# Mutating a minibinder against a SWIM-type domain-containing protein

An aspartate at the start of a helix marked one edge of the binding site, placing a negative charge beside a patch of leucines and valines. It belonged to the target, a SWIM-type domain-containing protein from Haloarculaceae. Every structure and binding outcome here came from computation, with nothing measured experimentally.

Target sequence: MAATADAGDVDLAALAQLDDRDVKALTEPMDIYADDPATRDEQVAVYNHGTRYVIDLVAETCTCPDMLHRRPDGGCKHCRRIQFLRGEREIPAGVDPDALDETLREHIDDGGDR

Starting binder, 79 residues: SEKERLKRQFYAQIEEFKKILIEYVEKNGLDKEYYLGEFIAIADVIEESGMKYDNKPRLLTLMFKGLMRQVEEAIRAQQ

Structure prediction before any mutation:
């Protein structure tokens, strides 16, 4: 008997919308700190590959070179990580949470609690 | 070229995951045609994306692990 209970869990349309920055935002190690002394209340620090960046949550900016120079629609990978964390950007159905970066996985396992 | 090398690696990964999936579903008496069809659909969407070939394997892995989780849930439902 086929495993029909969850046969429609994969959202192929959502999968088709992902790009390179989305994949990096889902999988790269990023540590996010709201209590970094060099950030204001509306900002967070993001550490990625040993480099510290500042994201302004209100202005929706990031100090990384991608955001400074290319300004991609939808944001850099760091801004997209925040969007995933806040539920503003959809993780396609069918993704195993255990395959995501640890910080993002822990948030999803907690049901999106603050 | 580097692009062609990365493309070959991506297709090799598809074949590797396909073999793992088939062996696992057959060993556990699950519907091979159904699960293989799902995997092929996933791989096709990723292949047809404009994503760079160095990132396609990352996304394929995310989705393959998700599919294997569905297989594991189906096995538990048999018990």
């Amino acid at each position: 008997m086929a495993a029909t209970a969850d046969a429609g869990d994969v959202d192929l349309a959502a999968l088709a919308q992902l790009d390179d920055r989305d994949v990096k935002a889902l999988t790269e190690p990023m540590d996010i700190y709201a209590d970094d002394p060099a950030t204001r209340d509306e900002q967070v620090a993001v550490y990625n590959h040993g480099t510290r960046y500042v994201i302004d949550l209100v202005a929706e900016t990031c100090t990384c070179p991608d955001m400074l120079h290319r300004r991609p629609d939808g944001g850099c990978k760091h801004c997209r990580r925040i969007q995933f964390l806040r539920g503003e950007r959809e993780i396609p159905a069918g993704v195993d949470p255990d395959a995501l970066d640890e910080t993002l996985r822990e948030h999803i396992d907690d049901g999106g609690d603050r | 070229s580097e692009k062609e090398r990365l493309k070959r690696q991506f297709y090799a990964q598809i074949e590797e995951f396909k073999k793992i999936l088939i062996e696992y579903v057959e060993k556990n008496g699950l519907d091979k045609e159904y699960y293989l069809g799902e995997f092929i659909a996933i791989a096709d969407v990723i292949e047809e994306s404009g994503m760079k070939y160095d990132n396609k394997p990352r996304l394929l892995t995310l989705m393959f692990k998700g599919l294997m989780r569905q297989v594991e849930e189906a096995i538990r439902a048999q018990q």

The binder faced the target with its second and third helices, and the loop between them lay against that aspartate, Asp20. Each step introduced mutations into the incumbent, meaning the best binder so far, and was judged against it.

1. Leucine 59 to valine and glutamine 70 to phenylalanine changed helix 3, where Leu59 had touched the target's Leu15, Leu18 and Val23, and Gln70 its Asp9. The pair was predicted to weaken binding greatly and was dropped. Phe70 added target Gly94, but Val59 reached only Val23, suggesting that the shorter side chain left the nonpolar patch underfilled.

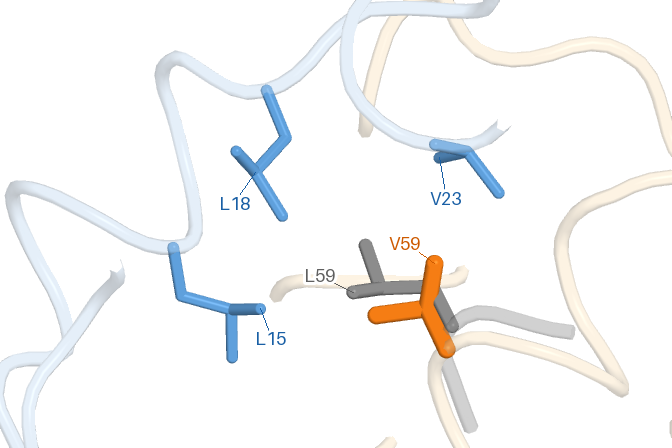
Leucine 59 to valine, with the old side chain gray, the new one orange, and target Leu15, Leu18 and Val23 blue. Each close-up shows one of several predicted models, with close polar atoms joined by dashes; a bond that most other predictions lack is treated as absent in the text.

2. Alanine 41 to leucine, arginine 58 to asparagine and leucine 59 to phenylalanine came together. Ala41 had touched target Leu12, Leu59 had covered the nonpolar patch, and Arg58 had met target Val23 while forming a salt bridge with Glu28. The modelled interaction got much weaker, and the incumbent stayed. No reliable binding position emerged, so crowding and the loss of the charge pair remained only possible causes.

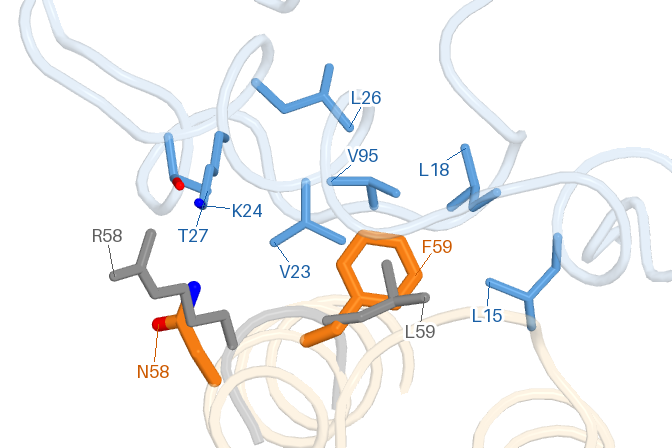
Leucine 59 to phenylalanine and arginine 58 to asparagine, near target Leu15, Leu18, Val23 and Thr27.

3. This step combined methionine 51 to arginine, lysine 52 to arginine and methionine 63 to phenylalanine. In the loop, Met51 had touched target Asp19, Asp20 and Val23, and the Lys52 backbone had hydrogen-bonded to Asp20. On helix 3, Met63 had met target Leu15, Gly94 and Val95. The set was expected to reduce affinity sharply and was discarded. Arg51 formed a salt bridge with target Asp20 and Phe63 reached more widely, but Arg52 lost its hold. The new charge pair may have been a poor exchange for the loop's original fit.

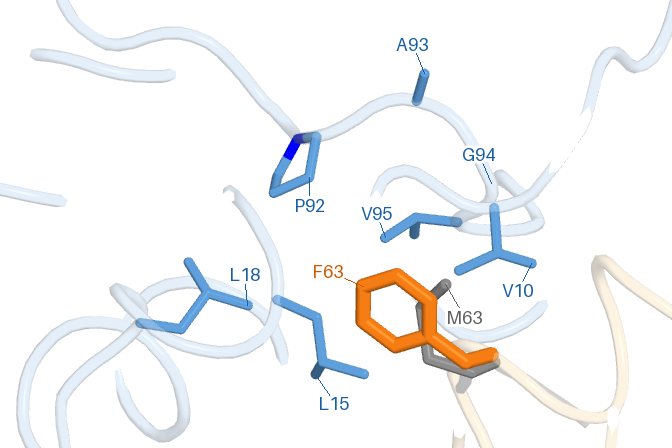
Methionine 63 to phenylalanine, among target Val10, Leu15, Leu18, Pro92, Gly94 and Val95.

4. Methionine 63 to phenylalanine was paired with glycine 66 to lysine. Met63 had rested against target Leu15, Gly94 and Val95, while Gly66 had only grazed target Gly94, Val95 and Asp96. The mutations were predicted to impair binding severely, and neither was kept. The binder could not be placed with confidence. Added bulk may have held helix 3 away from this target loop.

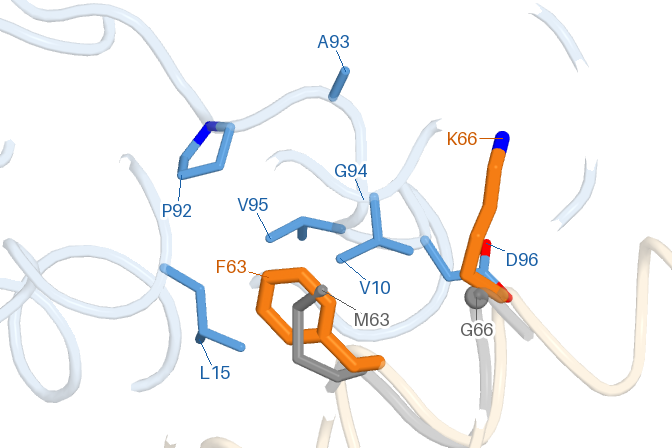
Methionine 63 to phenylalanine and glycine 66 to lysine, near target Leu15, Gly94, Val95 and Asp96.

5. Tyrosine 34 to glutamine and asparagine 55 to glutamate replaced hydrogen-bonding residues: Tyr34 on helix 2 had bonded to the backbone of target Ala7, and Asn55 on helix 3 to target Asp20. The modelled interaction became far weaker, leaving the incumbent in place. Gln34 found a hydrogen bond to target Thr4, but Glu55 put a negative charge beside Asp20, and binder Lys52 lost its bond there. Repulsion was a likely contributor.

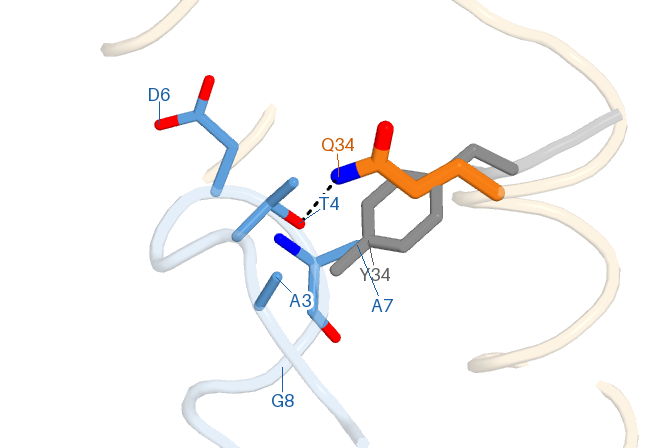
Tyrosine 34 to glutamine, beside target Thr4 and Ala7.

6. Leucine 30 to valine accompanied methionine 51 to phenylalanine. Both sat in loops, Leu30 with no lasting target contact and Met51 against target Asp19, Asp20 and Val23. Binding was predicted to weaken greatly, so the pair was set aside. There was no dependable complex to inspect, though a rigid ring might have fitted poorly where flexible methionine had lain.

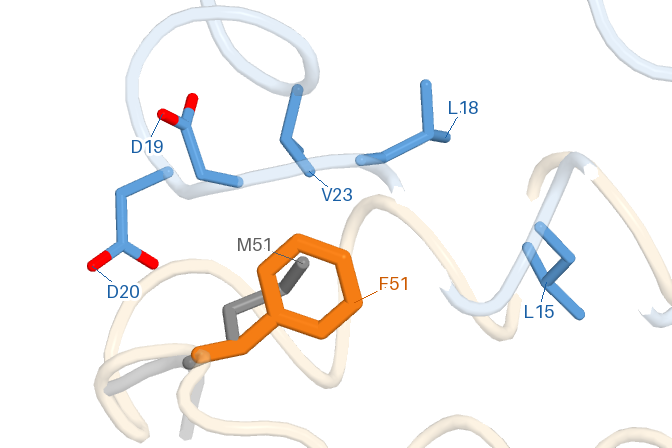
Methionine 51 to phenylalanine, near target Leu18, Asp19, Asp20 and Val23.

7. Lysine 52 to asparagine came with leucine 59 to methionine. Lys52 had held target Asp20 through its backbone, and Leu59 had touched target Leu15, Leu18 and Val23. The pair was expected to reduce affinity and was not adopted. Both replacements preserved those contacts, and Asn52 even added a hydrogen bond to Asp20, so the contacts did not explain the result.

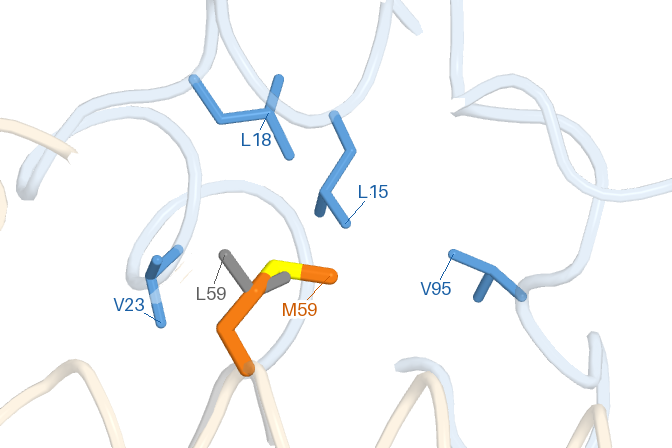
Leucine 59 to methionine, among target Leu15, Leu18, Val23 and Val95.

8. The mutations were tyrosine 34 to glutamine, valine 45 to alanine and lysine 65 to glutamine. Tyr34 had bonded to target Ala7, Val45 on helix 2 had touched target Leu15 and Ala16, and Lys65 on helix 3 had leaned on target Asp96. They were predicted to impair binding heavily and were dropped. Gln34 had no stable partner, Gln65 made only glancing contact, and Ala45 met target Leu12 and Leu15 but not Ala16. Thinner coverage along helix 2 may have contributed.

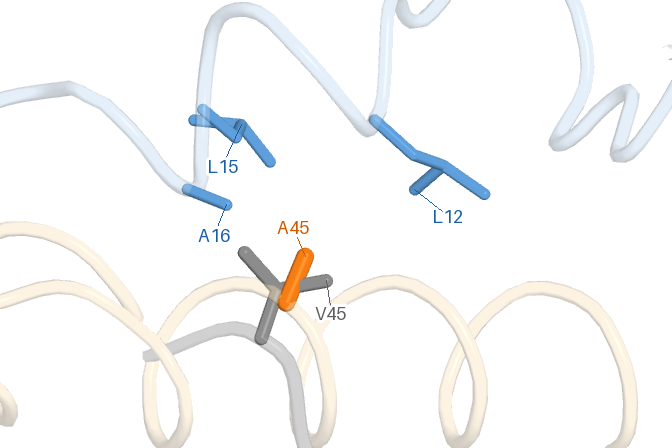
Valine 45 to alanine, facing target Leu12, Leu15 and Ala16.

9. Glutamate 38 to tyrosine was joined by methionine 51 to tyrosine. Glu38 on helix 2 had brushed target Ala7 and Val10, while Met51 had lain against target Asp19, Asp20 and Val23. The modelled interaction got much weaker, and the incumbent remained. As in step 6, the binder's placement was uncertain, consistent with an aromatic ring being awkward at position 51.

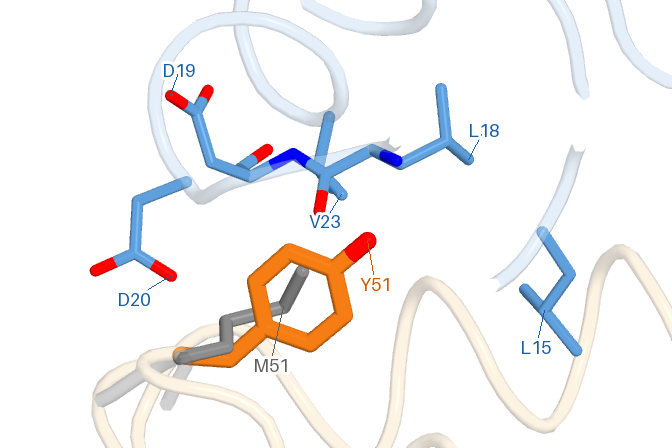
Methionine 51 to tyrosine, near target Leu18, Asp19, Asp20 and Val23.

10. Tyrosine 35 to isoleucine, asparagine 55 to phenylalanine and arginine 69 to alanine were tried together. Tyr35 had lacked a regular partner, Asn55 had hydrogen-bonded to target Asp20, and Arg69 on helix 3 had formed a salt bridge with target Asp96. The combination was expected to reduce affinity greatly and was rejected. Phe55 lay against target Asp20, Val23 and Lys24, while Ile35 and Ala69 made no persistent contact. The ring's packing probably could not repay the lost polar interactions.

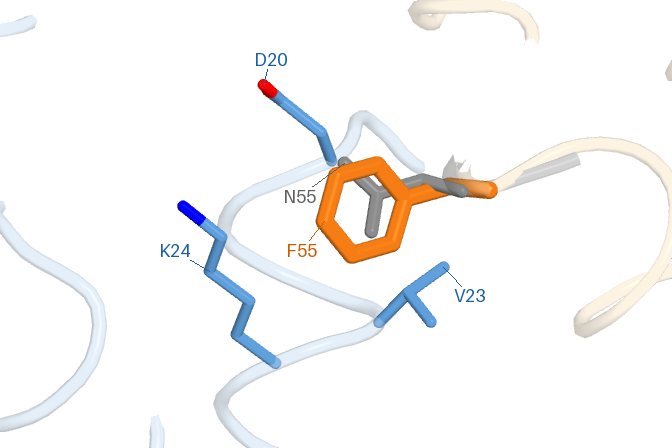
Asparagine 55 to phenylalanine, beside target Asp20, Val23 and Lys24.

11. Methionine 51 to asparagine and lysine 52 to histidine altered the loop that had covered target Asp19, Asp20 and Val23. They were predicted to weaken binding by a wide margin, and the incumbent stood. Asn51 hydrogen-bonded to the target backbone at Leu18 and Asp20 but gave up Val23, and His52 merely skimmed Asp20. New hydrogen bonds apparently did not replace the nonpolar contact and the original backbone bond.

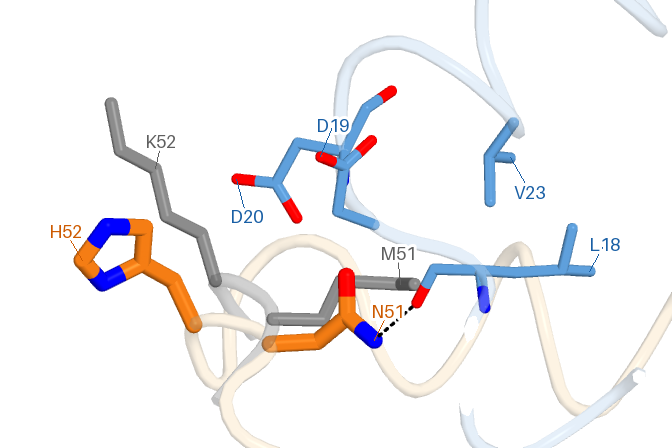
Methionine 51 to asparagine and lysine 52 to histidine, near target Leu18, Asp19, Asp20 and Val23.

12. Glutamate 2 to arginine was combined with lysine 65 to glycine. Glu2 on helix 1 had made no lasting target contact, and Lys65 had leaned on target Asp96. The pair was predicted to improve binding, and this design became the incumbent. Arg2 found no partner and Gly65 hardly met Asp96, but binder Leu62 gained a backbone-to-backbone hydrogen bond with that aspartate and a contact with target Leu100. Removing the lysine side chain may have let helix 3 settle closer, although neither mutation was tested alone.

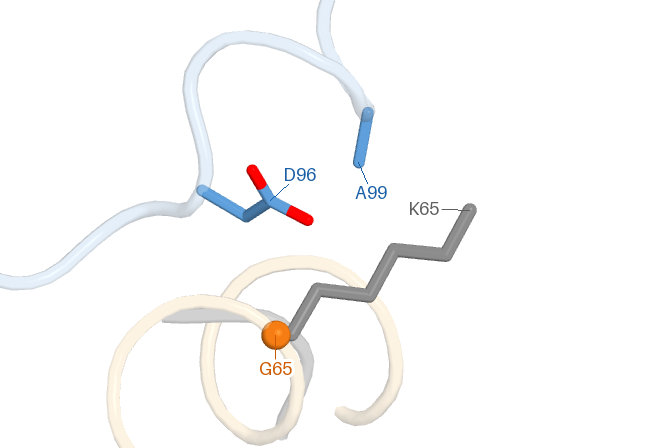
Lysine 65 to glycine, beside target Asp96 and Ala99.

13. Methionine 51 to leucine and lysine 52 to glycine changed the loop, where Met51 had touched target Asp19, Asp20 and Val23, and Lys52 had bonded to Asp20. The modelled interaction got stronger, and both mutations were carried forward. Leu51 kept methionine's partners, Gly52 kept the backbone hydrogen bond, and binder Leu62 gained target Val95. Leucine perhaps offered similar nonpolar cover with less flexibility, while glycine may have eased the turn.

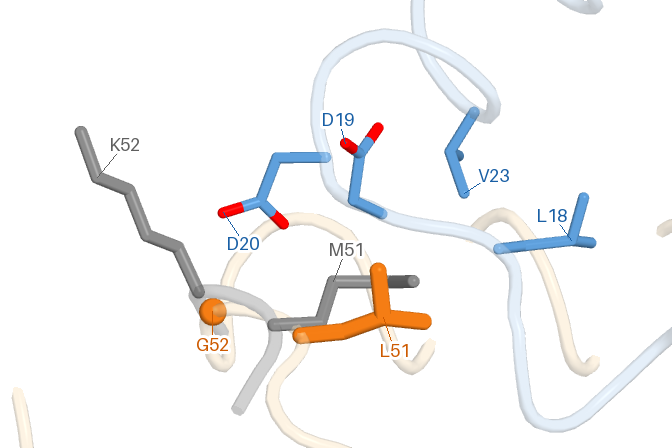
Methionine 51 to leucine and lysine 52 to glycine, near target Leu18, Asp19, Asp20 and Val23.

14. Leucine 62 to phenylalanine and leucine 67 to lysine both fell on helix 3. Leu62 had nestled among target Leu26, Val95, Ala99 and Leu100 and bonded to the Asp96 backbone, whereas Leu67 had just grazed target Gly94. The pair was expected to reduce affinity and was not kept. Phe62 reached target Thr27 but lost Leu100 and the backbone bond, and Lys67 only brushed target Gly8 and Val10. The ring was plausibly too large to sit as leucine had.

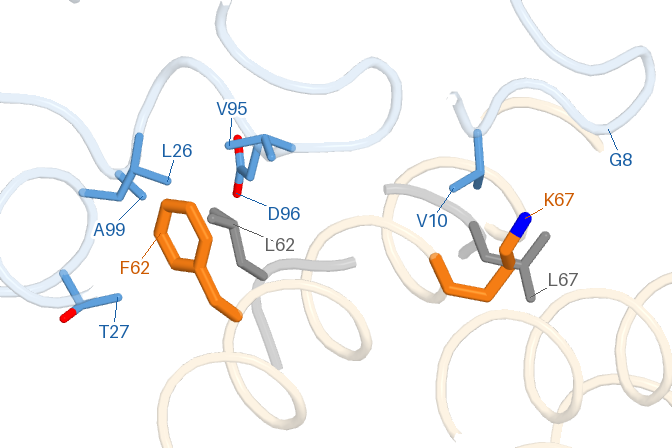
Leucine 62 to phenylalanine and leucine 67 to lysine, with target Gly8, Val10, Leu26, Thr27, Val95 and Ala99.

15. Valine 45 to methionine came with leucine 51 to serine. In the incumbent, Val45 had touched target Leu12, Leu15 and Ala16, and Leu51 target Asp19, Asp20 and Val23. Binding was predicted to weaken sharply, and both were discarded. Met45 lost target Ala16 and Ser51 lost Val23. Neighbouring binder residues gained contacts, including a backbone bond from Gly50 to target Leu18, but these seemingly did not make up for the lost packing.

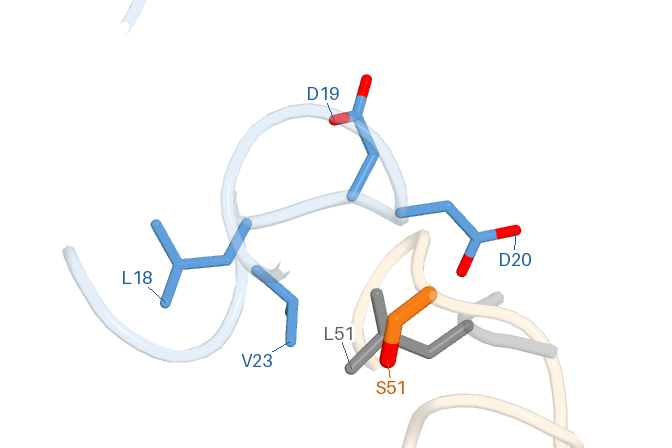
Leucine 51 to serine, near target Leu18, Asp19, Asp20 and Val23.

16. Glutamate 38 to valine was paired with leucine 51 to serine. Glu38 had skimmed target Ala7 and Gly8, and Leu51 had covered target Asp19, Asp20 and Val23. These mutations were predicted to impair binding, so the incumbent stayed. Val38 settled against target Ala7, while Ser51 retained only Asp19. Together with step 15, this suggested that serine was too small and polar for the position.

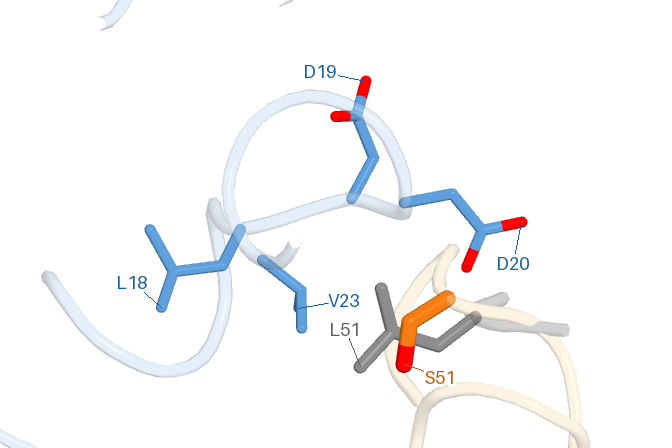
Leucine 51 to serine, with target Leu18, Asp19, Asp20 and Val23 alongside.

17. Lysine 19 to arginine, tyrosine 35 to tryptophan and methionine 63 to alanine changed binder helices 1, 2 and 3 respectively. Only Met63 had held steady contacts, with target Val10, Leu15, Gly94 and Val95. The set was expected to enhance affinity and gave a new incumbent. Arg19 and Trp35 stayed unengaged, Ala63 only lightly met target Val10 and Leu15, and binder Ile42 gained target Leu12 as Tyr34 let go of Ala7. Less bulk at position 63 may have improved the seating, which would fit steps 3 and 4, but the contacts did not settle the cause.

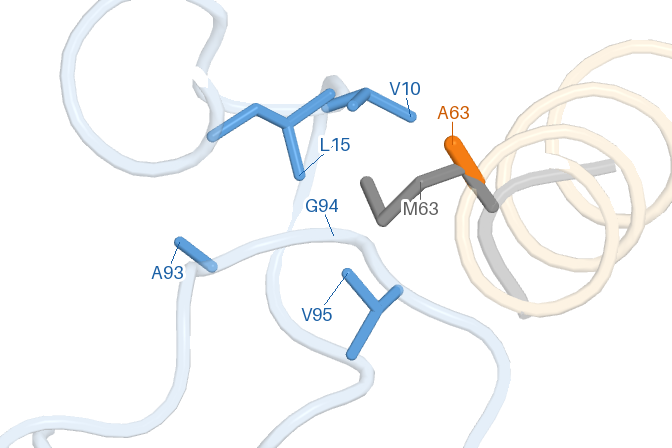
Methionine 63 to alanine, near target Val10, Leu15, Gly94 and Val95.

The design from step 17 was the best overall and was predicted to bind far more strongly than the starting binder. It carried Arg2 and Gly65 from step 12, Leu51 and Gly52 from step 13, and Arg19, Trp35 and Ala63 from step 17.

Final binder: SRKERLKRQFYAQIEEFKRILIEYVEKNGLDKEYWLGEFIAIADVIEESGLGYDNKPRLLTLAFGGLMRQVEEAIRAQQ

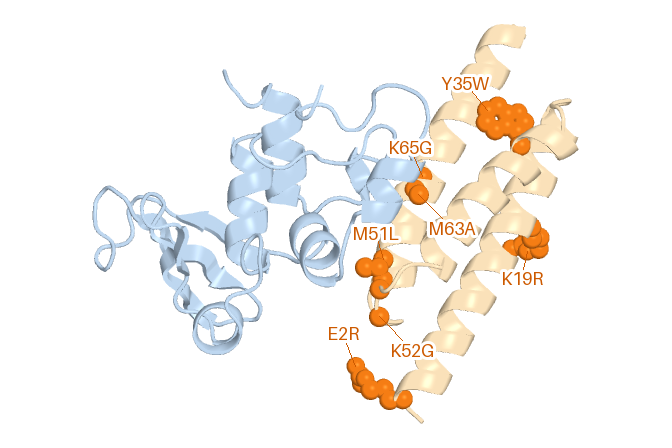
The whole final complex, with the target pale blue, the binder pale orange, and side chains that differ from the start as orange spheres.

For this target, the predictions favored a core of medium-sized aliphatic side chains. Binder Ile42 and Val45 together covered target Val10, Leu12, Leu15 and Ala16. Leucines at binder positions 51 and 59 met target Val23 and its neighbours, and binder Leu62 fitted among target Leu26, Thr27, Val95, Ala99 and Leu100. Around that core, they favored polar partners for the target's acidic residues: Asn55 and the Gly52 backbone for target Asp20, Arg58 for target Glu28, and Arg69 for target Asp96. Small residues at binder positions 63 and 65 appeared to suit the approach to the target loop around Val95.

The predictions disfavored designs with aromatic, charged or small polar residues at binder position 51, a negative charge or a ring at 55, or added bulk at 62, 63 or 66, as well as every replacement tried at 45 and 59. Because mutations always came in groups, each of these preferences remained an inference. Extra contacts alone were a poor guide, and the favored designs preserved both the aliphatic core and the polar bonds at its rim.